Researcher: The target is a HEAT repeat protein with this sequence: MDLGARLALQEGCLDELLEALGLEWADSADPRIAAFAERQPHFPQYHRIGHKRQLVVQHVTGNRPLVEQHYDQLVRALVHDEDPSSPRWLAAALVQAVGRRRVQESLVRVMEEGTPYQRACAAGAWNWVQAPLEYATEEDLHAGRPTRASLAERDALADLEARYRAALDTGSR

The starting design is a 63-residue minibinder: MDLDLDDALEIFTNFSSDSDIFFEYLKEKGPSAIKKLKSKMNKKQLKKFKKLLKEYEKYYGRR

Co-folded model of the target and the binder:
Amino acid sequence: MDLGARLALQEGCLDELLEALGLEWADSADPRIAAFAERQPHFPQYHRIGHKRQLVVQHVTGNRPLVEQHYDQLVRALVHDEDPSSPRWLAAALVQAVGRRRVQESLVRVMEEGTPYQRACAAGAWNWVQAPLEYATEEDLHAGRPTRASLAERDALADLEARYRAALDTGSR
Amino acid sequence: MDLDLDDALEIFTNFSSDSDIFFEYLKEKGPSAIKKLKSKMNKKQLKKFKKLLKEYEKYYGRR
Repeated sequence: MDLGARLALQEGCLDELLEALGLEWADSADPRIAAFAERQPHFPQYHRIGHKRQLVVQHVTGNRPLVEQHYDQLVRALVHDEDPSSPRWLAAALVQAVGRRRVQESLVRVMEEGTPYQRACAAGAWNWVQAPLEYATEEDLHAGRPTRASLAERDALADLEARYRAALDTGSR
Repeated sequence: MDLDLDDALEIFTNFSSDSDIFFEYLKEKGPSAIKKLKSKMNKKQLKKFKKLLKEYEKYYGRR
């Protein structure tokens, strides 16, 4: 799937969410966007996508009923985001609302059953839905010694970590 | 996006809300890009970049 098609899918997911959430969006009048597009033709679309994502995330963060209501659409937007870092915003909003286990279950199902593109996006988003390793001191950080509490949270999700790794191995075949 | 060094610098300087695109550039080009970008930055840009690199390392320095 070429880049233009991938961006269109991502923006489409966000546009459906904006409509479902009743959010208004307007194109930027910043002439620097058009000027930069002369060198980078896809930048205007990347910029719109970033702004639309921010609006969705800001609106749903901290609103569990709203996340629950639109959960499938929010997950769909997450698994059509190929960027290495931008998935963190929506992932954080989802985890805050419905918990890490549920979001991990959703991503693993996409990794097991999705299109090749969706599987790659879901795999990339995994970093942002893992329980973070925490360190009590800078010495512990340098020694690679996470707190017992952060390790326990990871251990509680070990079954999903195993499914994730299995799905990665199958997808790479 | 296939960004060159000048494109990345423009995004960093003029489109700070698009920092995720800038992180993608850093991830793709690696540590050598950091040195090249610094060589083109003024003092104000270097302070901003140092803060952004701390955020970048937080997300990409973990295993």

Where do they meet?

Modeller: All structures and binding effects here are computed, not measured. The binder's opening loop, first helix and following loop lie against a target patch of aromatic F36, F43 and Y46, bordered by R32, R39, Q40 and H47. Its second and fourth helices reach another patch, around target D83, P84, S85 and R88. Each step is compared with the parent, the best design so far, and only an improvement is carried forward.

Researcher: Tell me if M1V compromises binding.

Modeller: Yes, predicted binding is compromised. At the binder's tip, methionine rests against target Q40, F43 and Y46, with a backbone hydrogen bond to Y46. Valine keeps only the packing against Y46, probably because it is too short to span the patch.

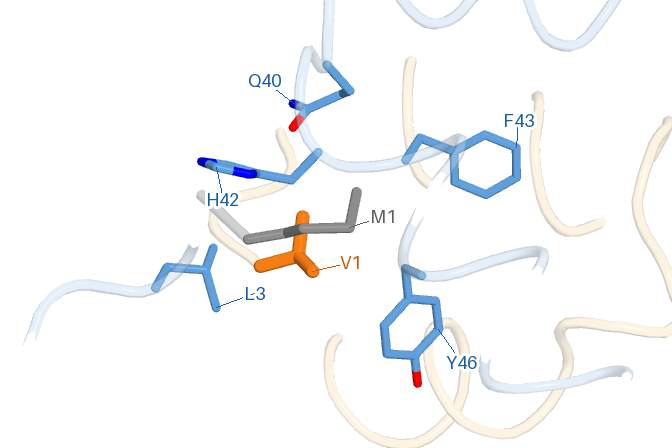
M1V near target Q40, F43 and Y46, with the old side chain gray, the new one orange and target residues blue. Throughout, dashed lines are the polar contacts of just the one model drawn; the text goes by what most predictions agree on, which may be fewer bonds.

Researcher: Is F15M+I21F+F23R a weaker or stronger partner?

Modeller: Much weaker, the prediction suggests, with no reliable placement on the target. In the parent, loop residue F15 nestles among target R32, I33, F36 and F43. On the second helix, I21 meets target F43 and Y46, while F23 grazes target S85 and R88. Disturbed hydrophobic packing is plausible, but no single replacement can be blamed.

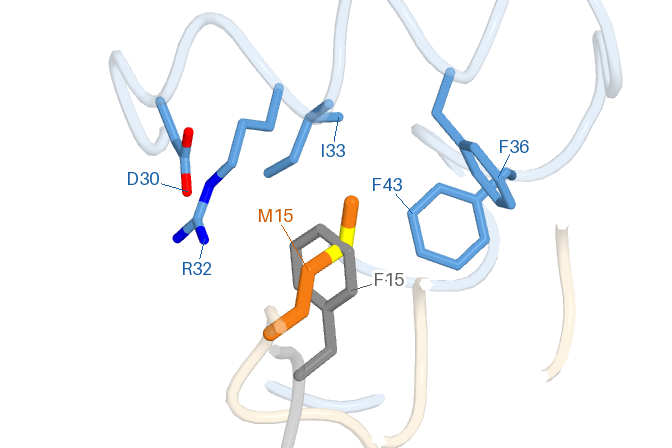
F15M beside target R32, I33, F36 and F43.

Researcher: What would you expect from L3S+I21N+R62M?

Modeller: Expect much weaker binding, with no dependable pose. Binder L3 normally leans on target Q40, and binder I21 on the aromatic patch, so polar replacements may sacrifice that packing. R62, in the binder's tail, has no steady contact to lose.

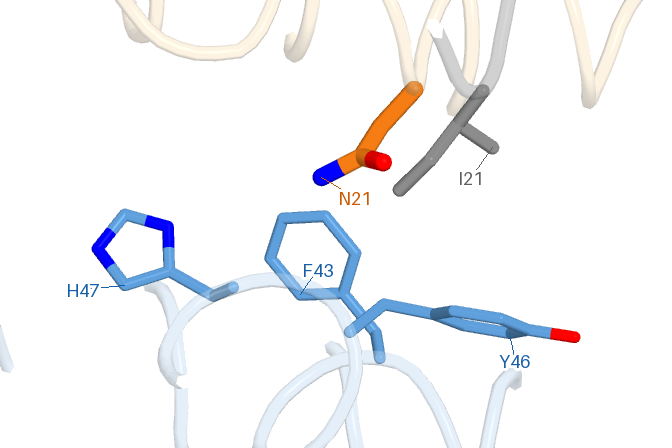
I21N beside target F43, Y46 and H47.

Researcher: Should D18E be avoided?

Modeller: Yes, predicted binding drops. Either acid in this loop touches target F43 and hydrogen-bonds to target H47. Binder I11 loses target F43, while binder Y60 and R63 gain target W128 and N127, respectively. These mixed changes don't clearly explain the decline.

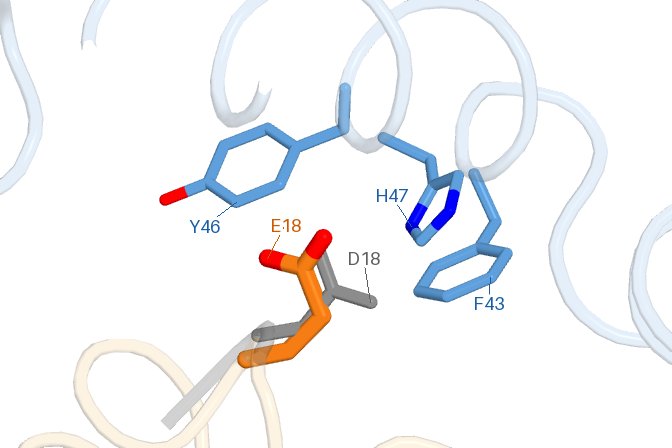
D18E beside target F43, Y46 and H47.

Researcher: Is complex formation favoured or disfavoured by M1S+D18T+F23W?

Modeller: Strongly disfavoured in the model, which finds no convincing arrangement. Shortening M1 may cost its aromatic packing, and threonine may not reproduce D18's hydrogen bond to target H47. Tryptophan also adds bulk at the interface's edge. The effects can't be separated.

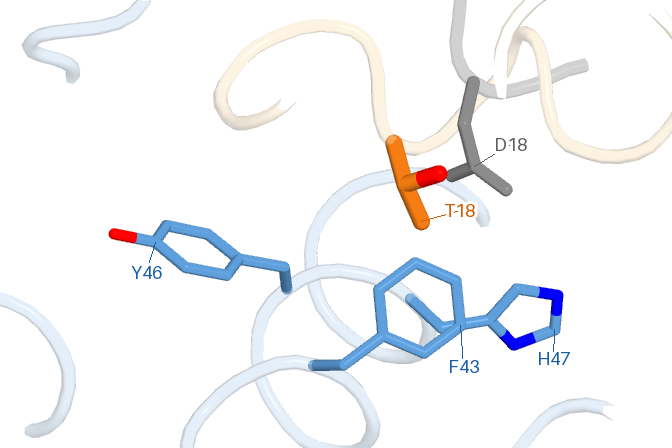
D18T beside target F43, Y46 and H47.

Researcher: Tell me if D2A+E10D+F23Y compromises binding.

Modeller: It does, by prediction. Alanine keeps the opening loop's backbone hydrogen bond to target Q40. On the first helix, the shorter D10 retains the salt bridge to target R39 but loses packing against target F36. Y23 only brushes target S85, and binder M1 loses its backbone bond to target Y46. Either loss could contribute.

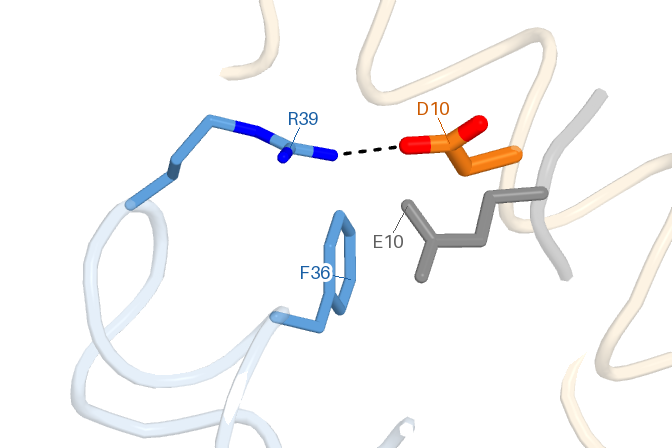
E10D beside target F36 and R39.

Researcher: Does D7L+E10Y+Y59F make a weaker or stronger partner?

Modeller: A far weaker one in the prediction, with its position unresolved. Binder D7 and E10 both pair with target R39, and D7 hydrogen-bonds to target Q40, so removing both acids may unmoor the first helix. Y59, on the fourth helix against target R88 and W128, loses its hydroxyl too.

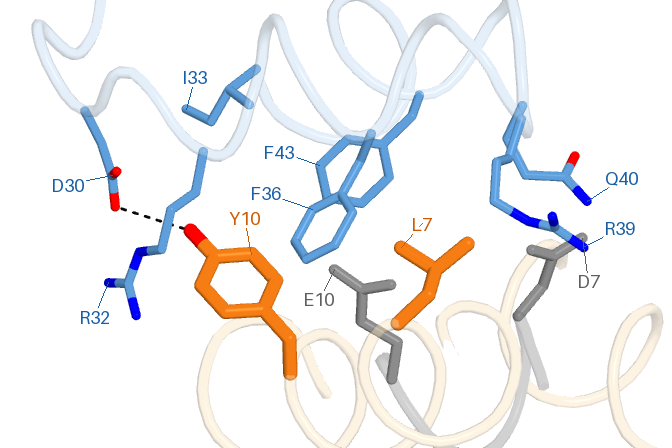
D7L and E10Y near target F36, R39 and Q40.

Researcher: What should I expect with L3Q+D7H+S17Q?

Modeller: Expect a large loss of binding; no trustworthy complex emerges. Binder L3 and D7 both contact target Q40 in the parent, and histidine lacks the negative charge that suits target R39. Loop residue S17 only skims target H47, though its replacement could also matter.

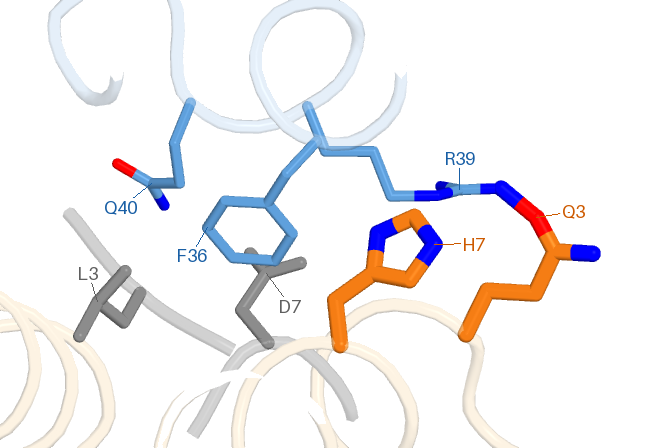
L3Q and D7H near target F36, R39 and Q40.

Researcher: Should D2K be avoided?

Modeller: No, it boosts predicted binding, and this variant becomes the parent. The hydrogen bond to target Q40 uses the backbone and survives. Binder N14 now rests against target R32, and binder D20 no longer sits close to the like-charged target D83. Lysine adds no contact of its own, so the benefit may be indirect.

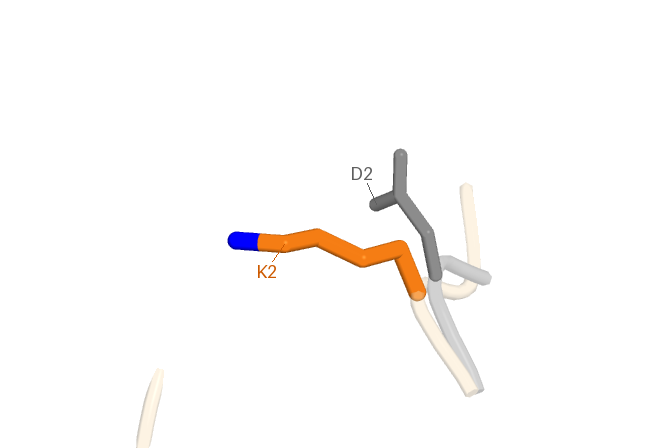
D2K, with no target residue near enough to be drawn.

Researcher: Does M1F+K2H+D18W favour or disfavour the complex?

Modeller: It strongly disfavours the modelled complex. F1 keeps methionine's contacts and adds the target's L3, while H2 retains the backbone bond. W18 still bonds to target H47 but trades target F43 for G50 and H51. Binder D20 loses its salt bridge to target R88 and hydrogen bond to target W89, and binder N14 its backbone bond to target R32. The added packing apparently can't repay those polar losses.

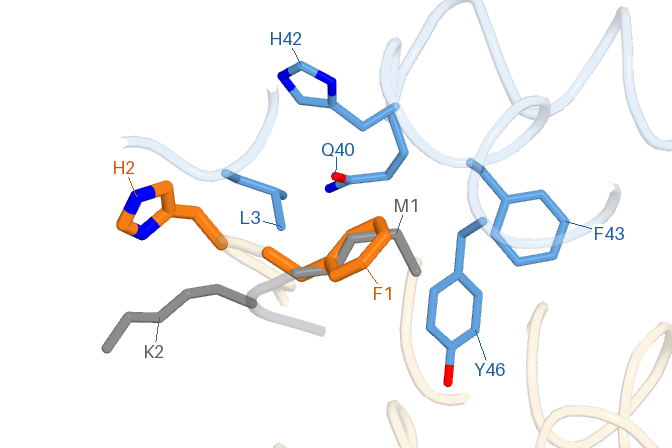
M1F and K2H near target L3, Q40, H42, F43 and Y46.

Researcher: Tell me if D18E compromises binding now that the parent carries K2.

Modeller: Yes, computed binding falls again. Glutamate keeps aspartate's contacts and adds target Y46, but binder D20 returns close to target D83. The extra length may fit this loop poorly in both backgrounds.

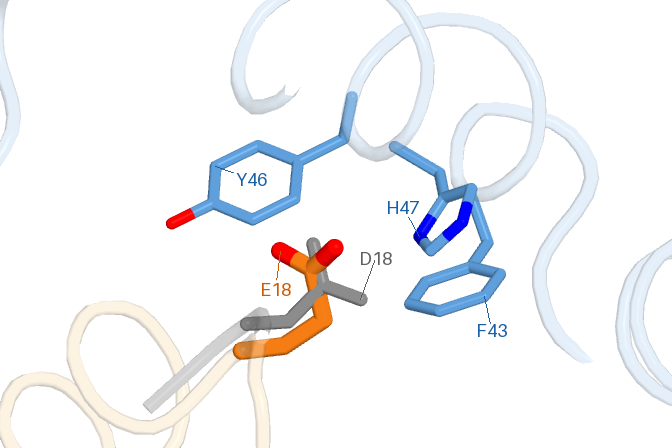
D18E near target F43, Y46 and H47.

Researcher: Is I21L+E24R+R62N a weaker or stronger partner?

Modeller: Much stronger, the model suggests, and all three replacements join K2 in the parent. On the second helix, E24 faces the like charge of target D83, whereas arginine forms salt bridges with target E82 and D83 and still rests on P84. L21 reaches target F43 as well as Y46, and N62, like the arginine before it, hardly meets target L141. Binder K27 gains target P84 and binder Y59 hydrogen-bonds to target R88, although binder M1 leaves target F43. Turning repulsion into attraction is a likely contributor, but this step doesn't isolate it.

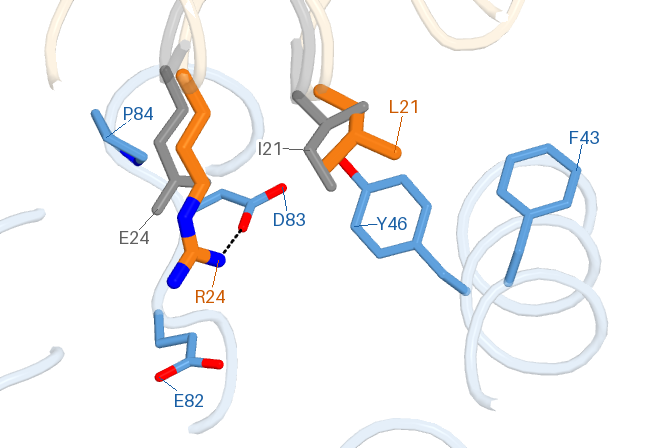
I21L and E24R near target F43, Y46, E82, D83 and P84.

Researcher: What would you expect if D7H+D20M+R63L were applied?

Modeller: Expect far weaker binding, without a settled pose. Binder D20, on the second helix, pairs with target R88 and hydrogen-bonds to target S85 and W89, a network methionine can't reproduce. D7's charge pairing is also removed, while the tail's R63 has only glancing contacts to give up.

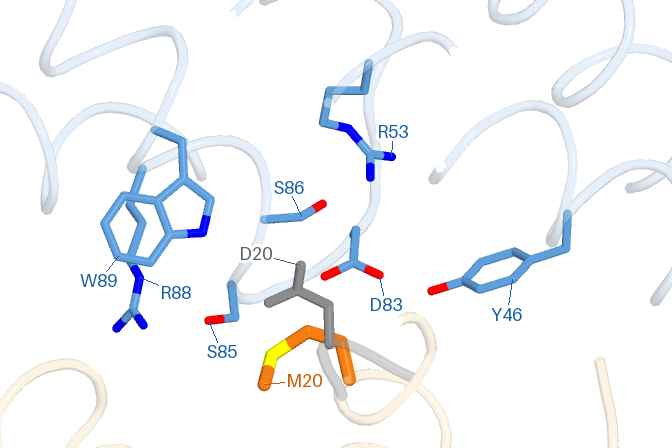
D20M near target S85, S86, R88 and W89.

Researcher: Should I avoid E10D+D20L+L21A?

Modeller: Yes, predicted binding drops sharply, and the binder can't be placed with confidence. Leucine can't supply D20's polar bonds. The other replacements shorten side chains that lie against target F36, F43 and Y46, so both patches may suffer.

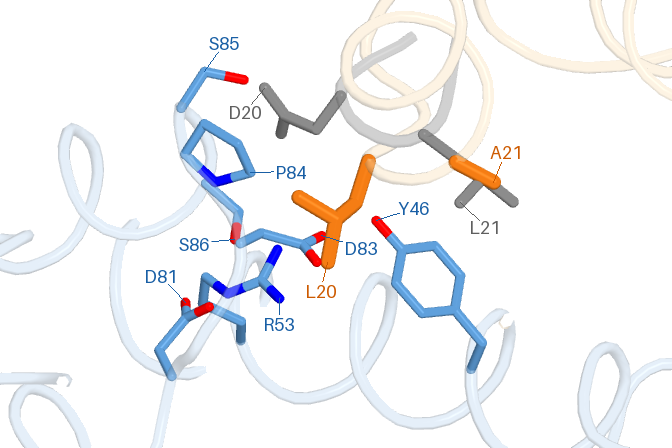
D20L and L21A, laid onto the parent's pose, near target Y46, D83, S85 and S86.

Researcher: Is complex formation favoured or disfavoured by K2H+D7W+Y59F?

Modeller: Heavily disfavoured, by prediction. H2 and W7 both lose hydrogen bonds to target Q40, and tryptophan lies against target R39 without the salt bridge. F59 keeps its packing but lacks the hydroxyl to bond with target R88, and binder Y60 lets go of target P84 and S85. New contacts with target F43 and H51 apparently don't compensate.

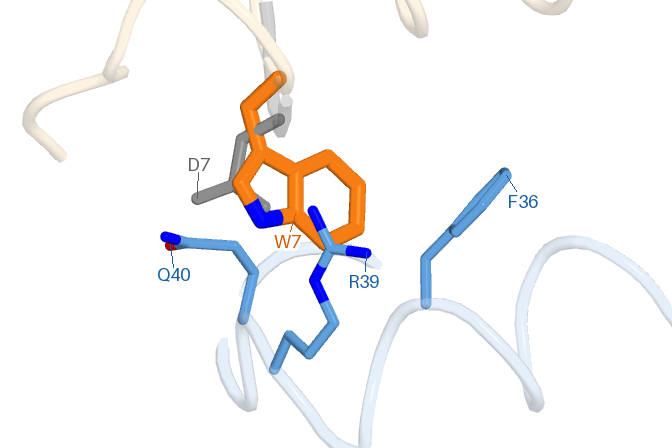
D7W beside target F36, R39 and Q40.

Researcher: Tell me if D20F compromises binding.

Modeller: Yes, severely in the model. The ring settles against target Y46, G50 and S86, abandoning aspartate's bonds to S85, R88 and W89. Binder R24 also loses both salt bridges. This lone replacement suggests that a small acid here helps seat the second helix.

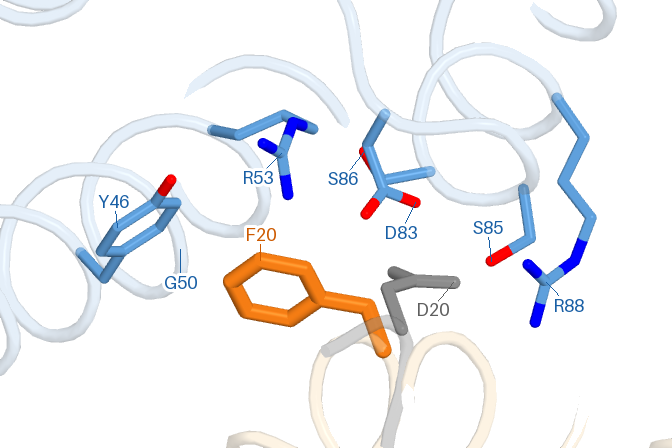
D20F near target Y46, G50, S86 and R88.

Researcher: Is D7E+D18S+L21I a weaker or stronger partner?

Modeller: Much weaker, as predicted here. E7 keeps the bond to target Q40 but, despite its charge, loses the salt bridge to target R39. S18 has no steady contact, giving up target F43 and H47, and I21 also loses target F43. Binder N14 and F15 shed contacts too. Modest chemical changes seem to add up.

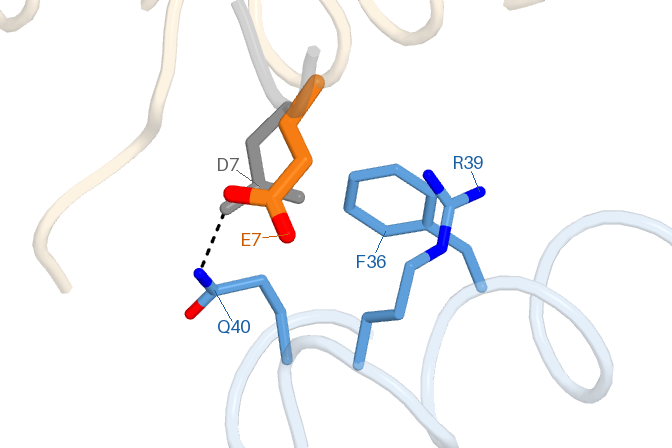
D7E beside target F36, R39 and Q40.

Researcher: What would you expect of E10Y+F15V+D20Y?

Modeller: Expect much weaker binding, with no credible docking. Valine probably can't fill F15's space among target R32, I33, F36 and F43. The tyrosines put bulky, neutral rings where binder E10 meets target F36 and binder D20 makes its polar network. Each could contribute.

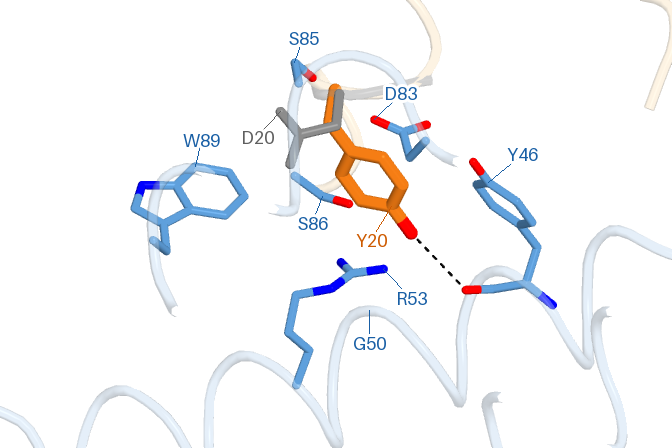
D20Y near target Y46, S85, S86 and W89.

Researcher: Should N14D+L21V+R24A be avoided?

Modeller: Yes, computed binding drops steeply. On the first helix, D14 keeps only the backbone bond to target R32, losing asparagine's other hydrogen bond and packing. V21 no longer reaches target F43, and A24 touches target P84 but can't pair with E82 or D83. A regained salt bridge from binder E10 to target R39 appears insufficient.

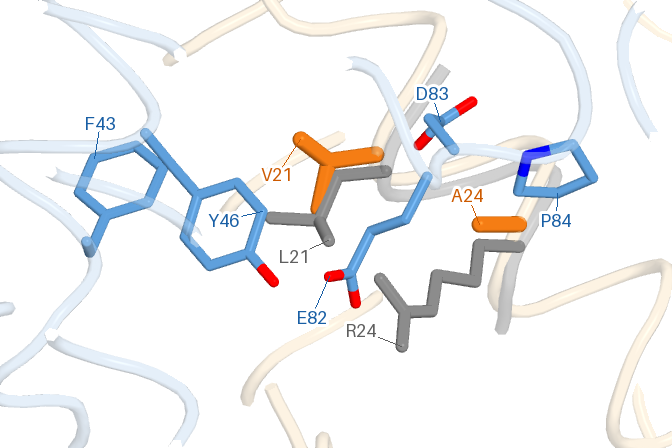
L21V and R24A near target F43, Y46, E82, D83 and P84.

Researcher: Which design is best overall?

Modeller: The one carrying D2K+I21L+E24R+R62N. It is predicted to bind far better than the start, with a confidently modelled interface. Its sequence is: MKLDLDDALEIFTNFSSDSDLFFRYLKEKGPSAIKKLKSKMNKKQLKKFKKLLKEYEKYYGNR

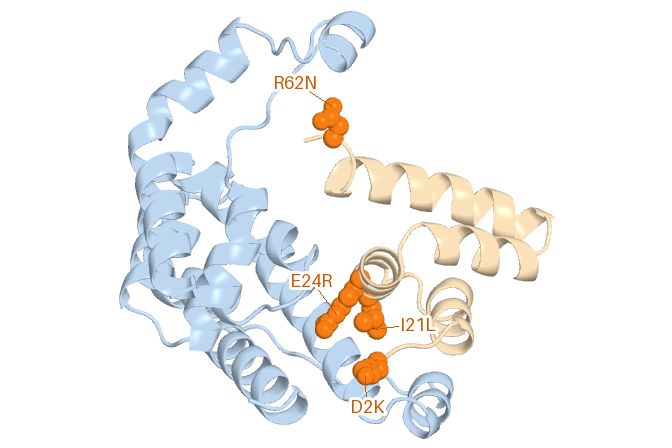
The final complex, with the target pale blue, the binder pale orange and the side chains changed from the start as orange spheres.

Researcher: What does this target want from a binder?

Modeller: The predictions favour short acids at binder position 7, for target R39 and Q40, at 18, for target H47, and at 20, for target S85, R88 and W89. They favour hydrophobic cover of the target's aromatic patch from binder M1, F15 and L21, and a positive side chain at binder 24 facing target E82 and D83. Binder N14 and Y59 add hydrogen bonds to target R32 and R88, and lysine does better than aspartate at binder 2.

The evidence is most direct at binder positions 1, 2, 18 and 20; the rest comes from combined replacements. The predictions argue against valine at 1, lengthening the acid at 18, shrinking the hydrophobic side chains at 15 and 21, and especially trading the polar bonds at 7 or 20 for hydrophobic bulk.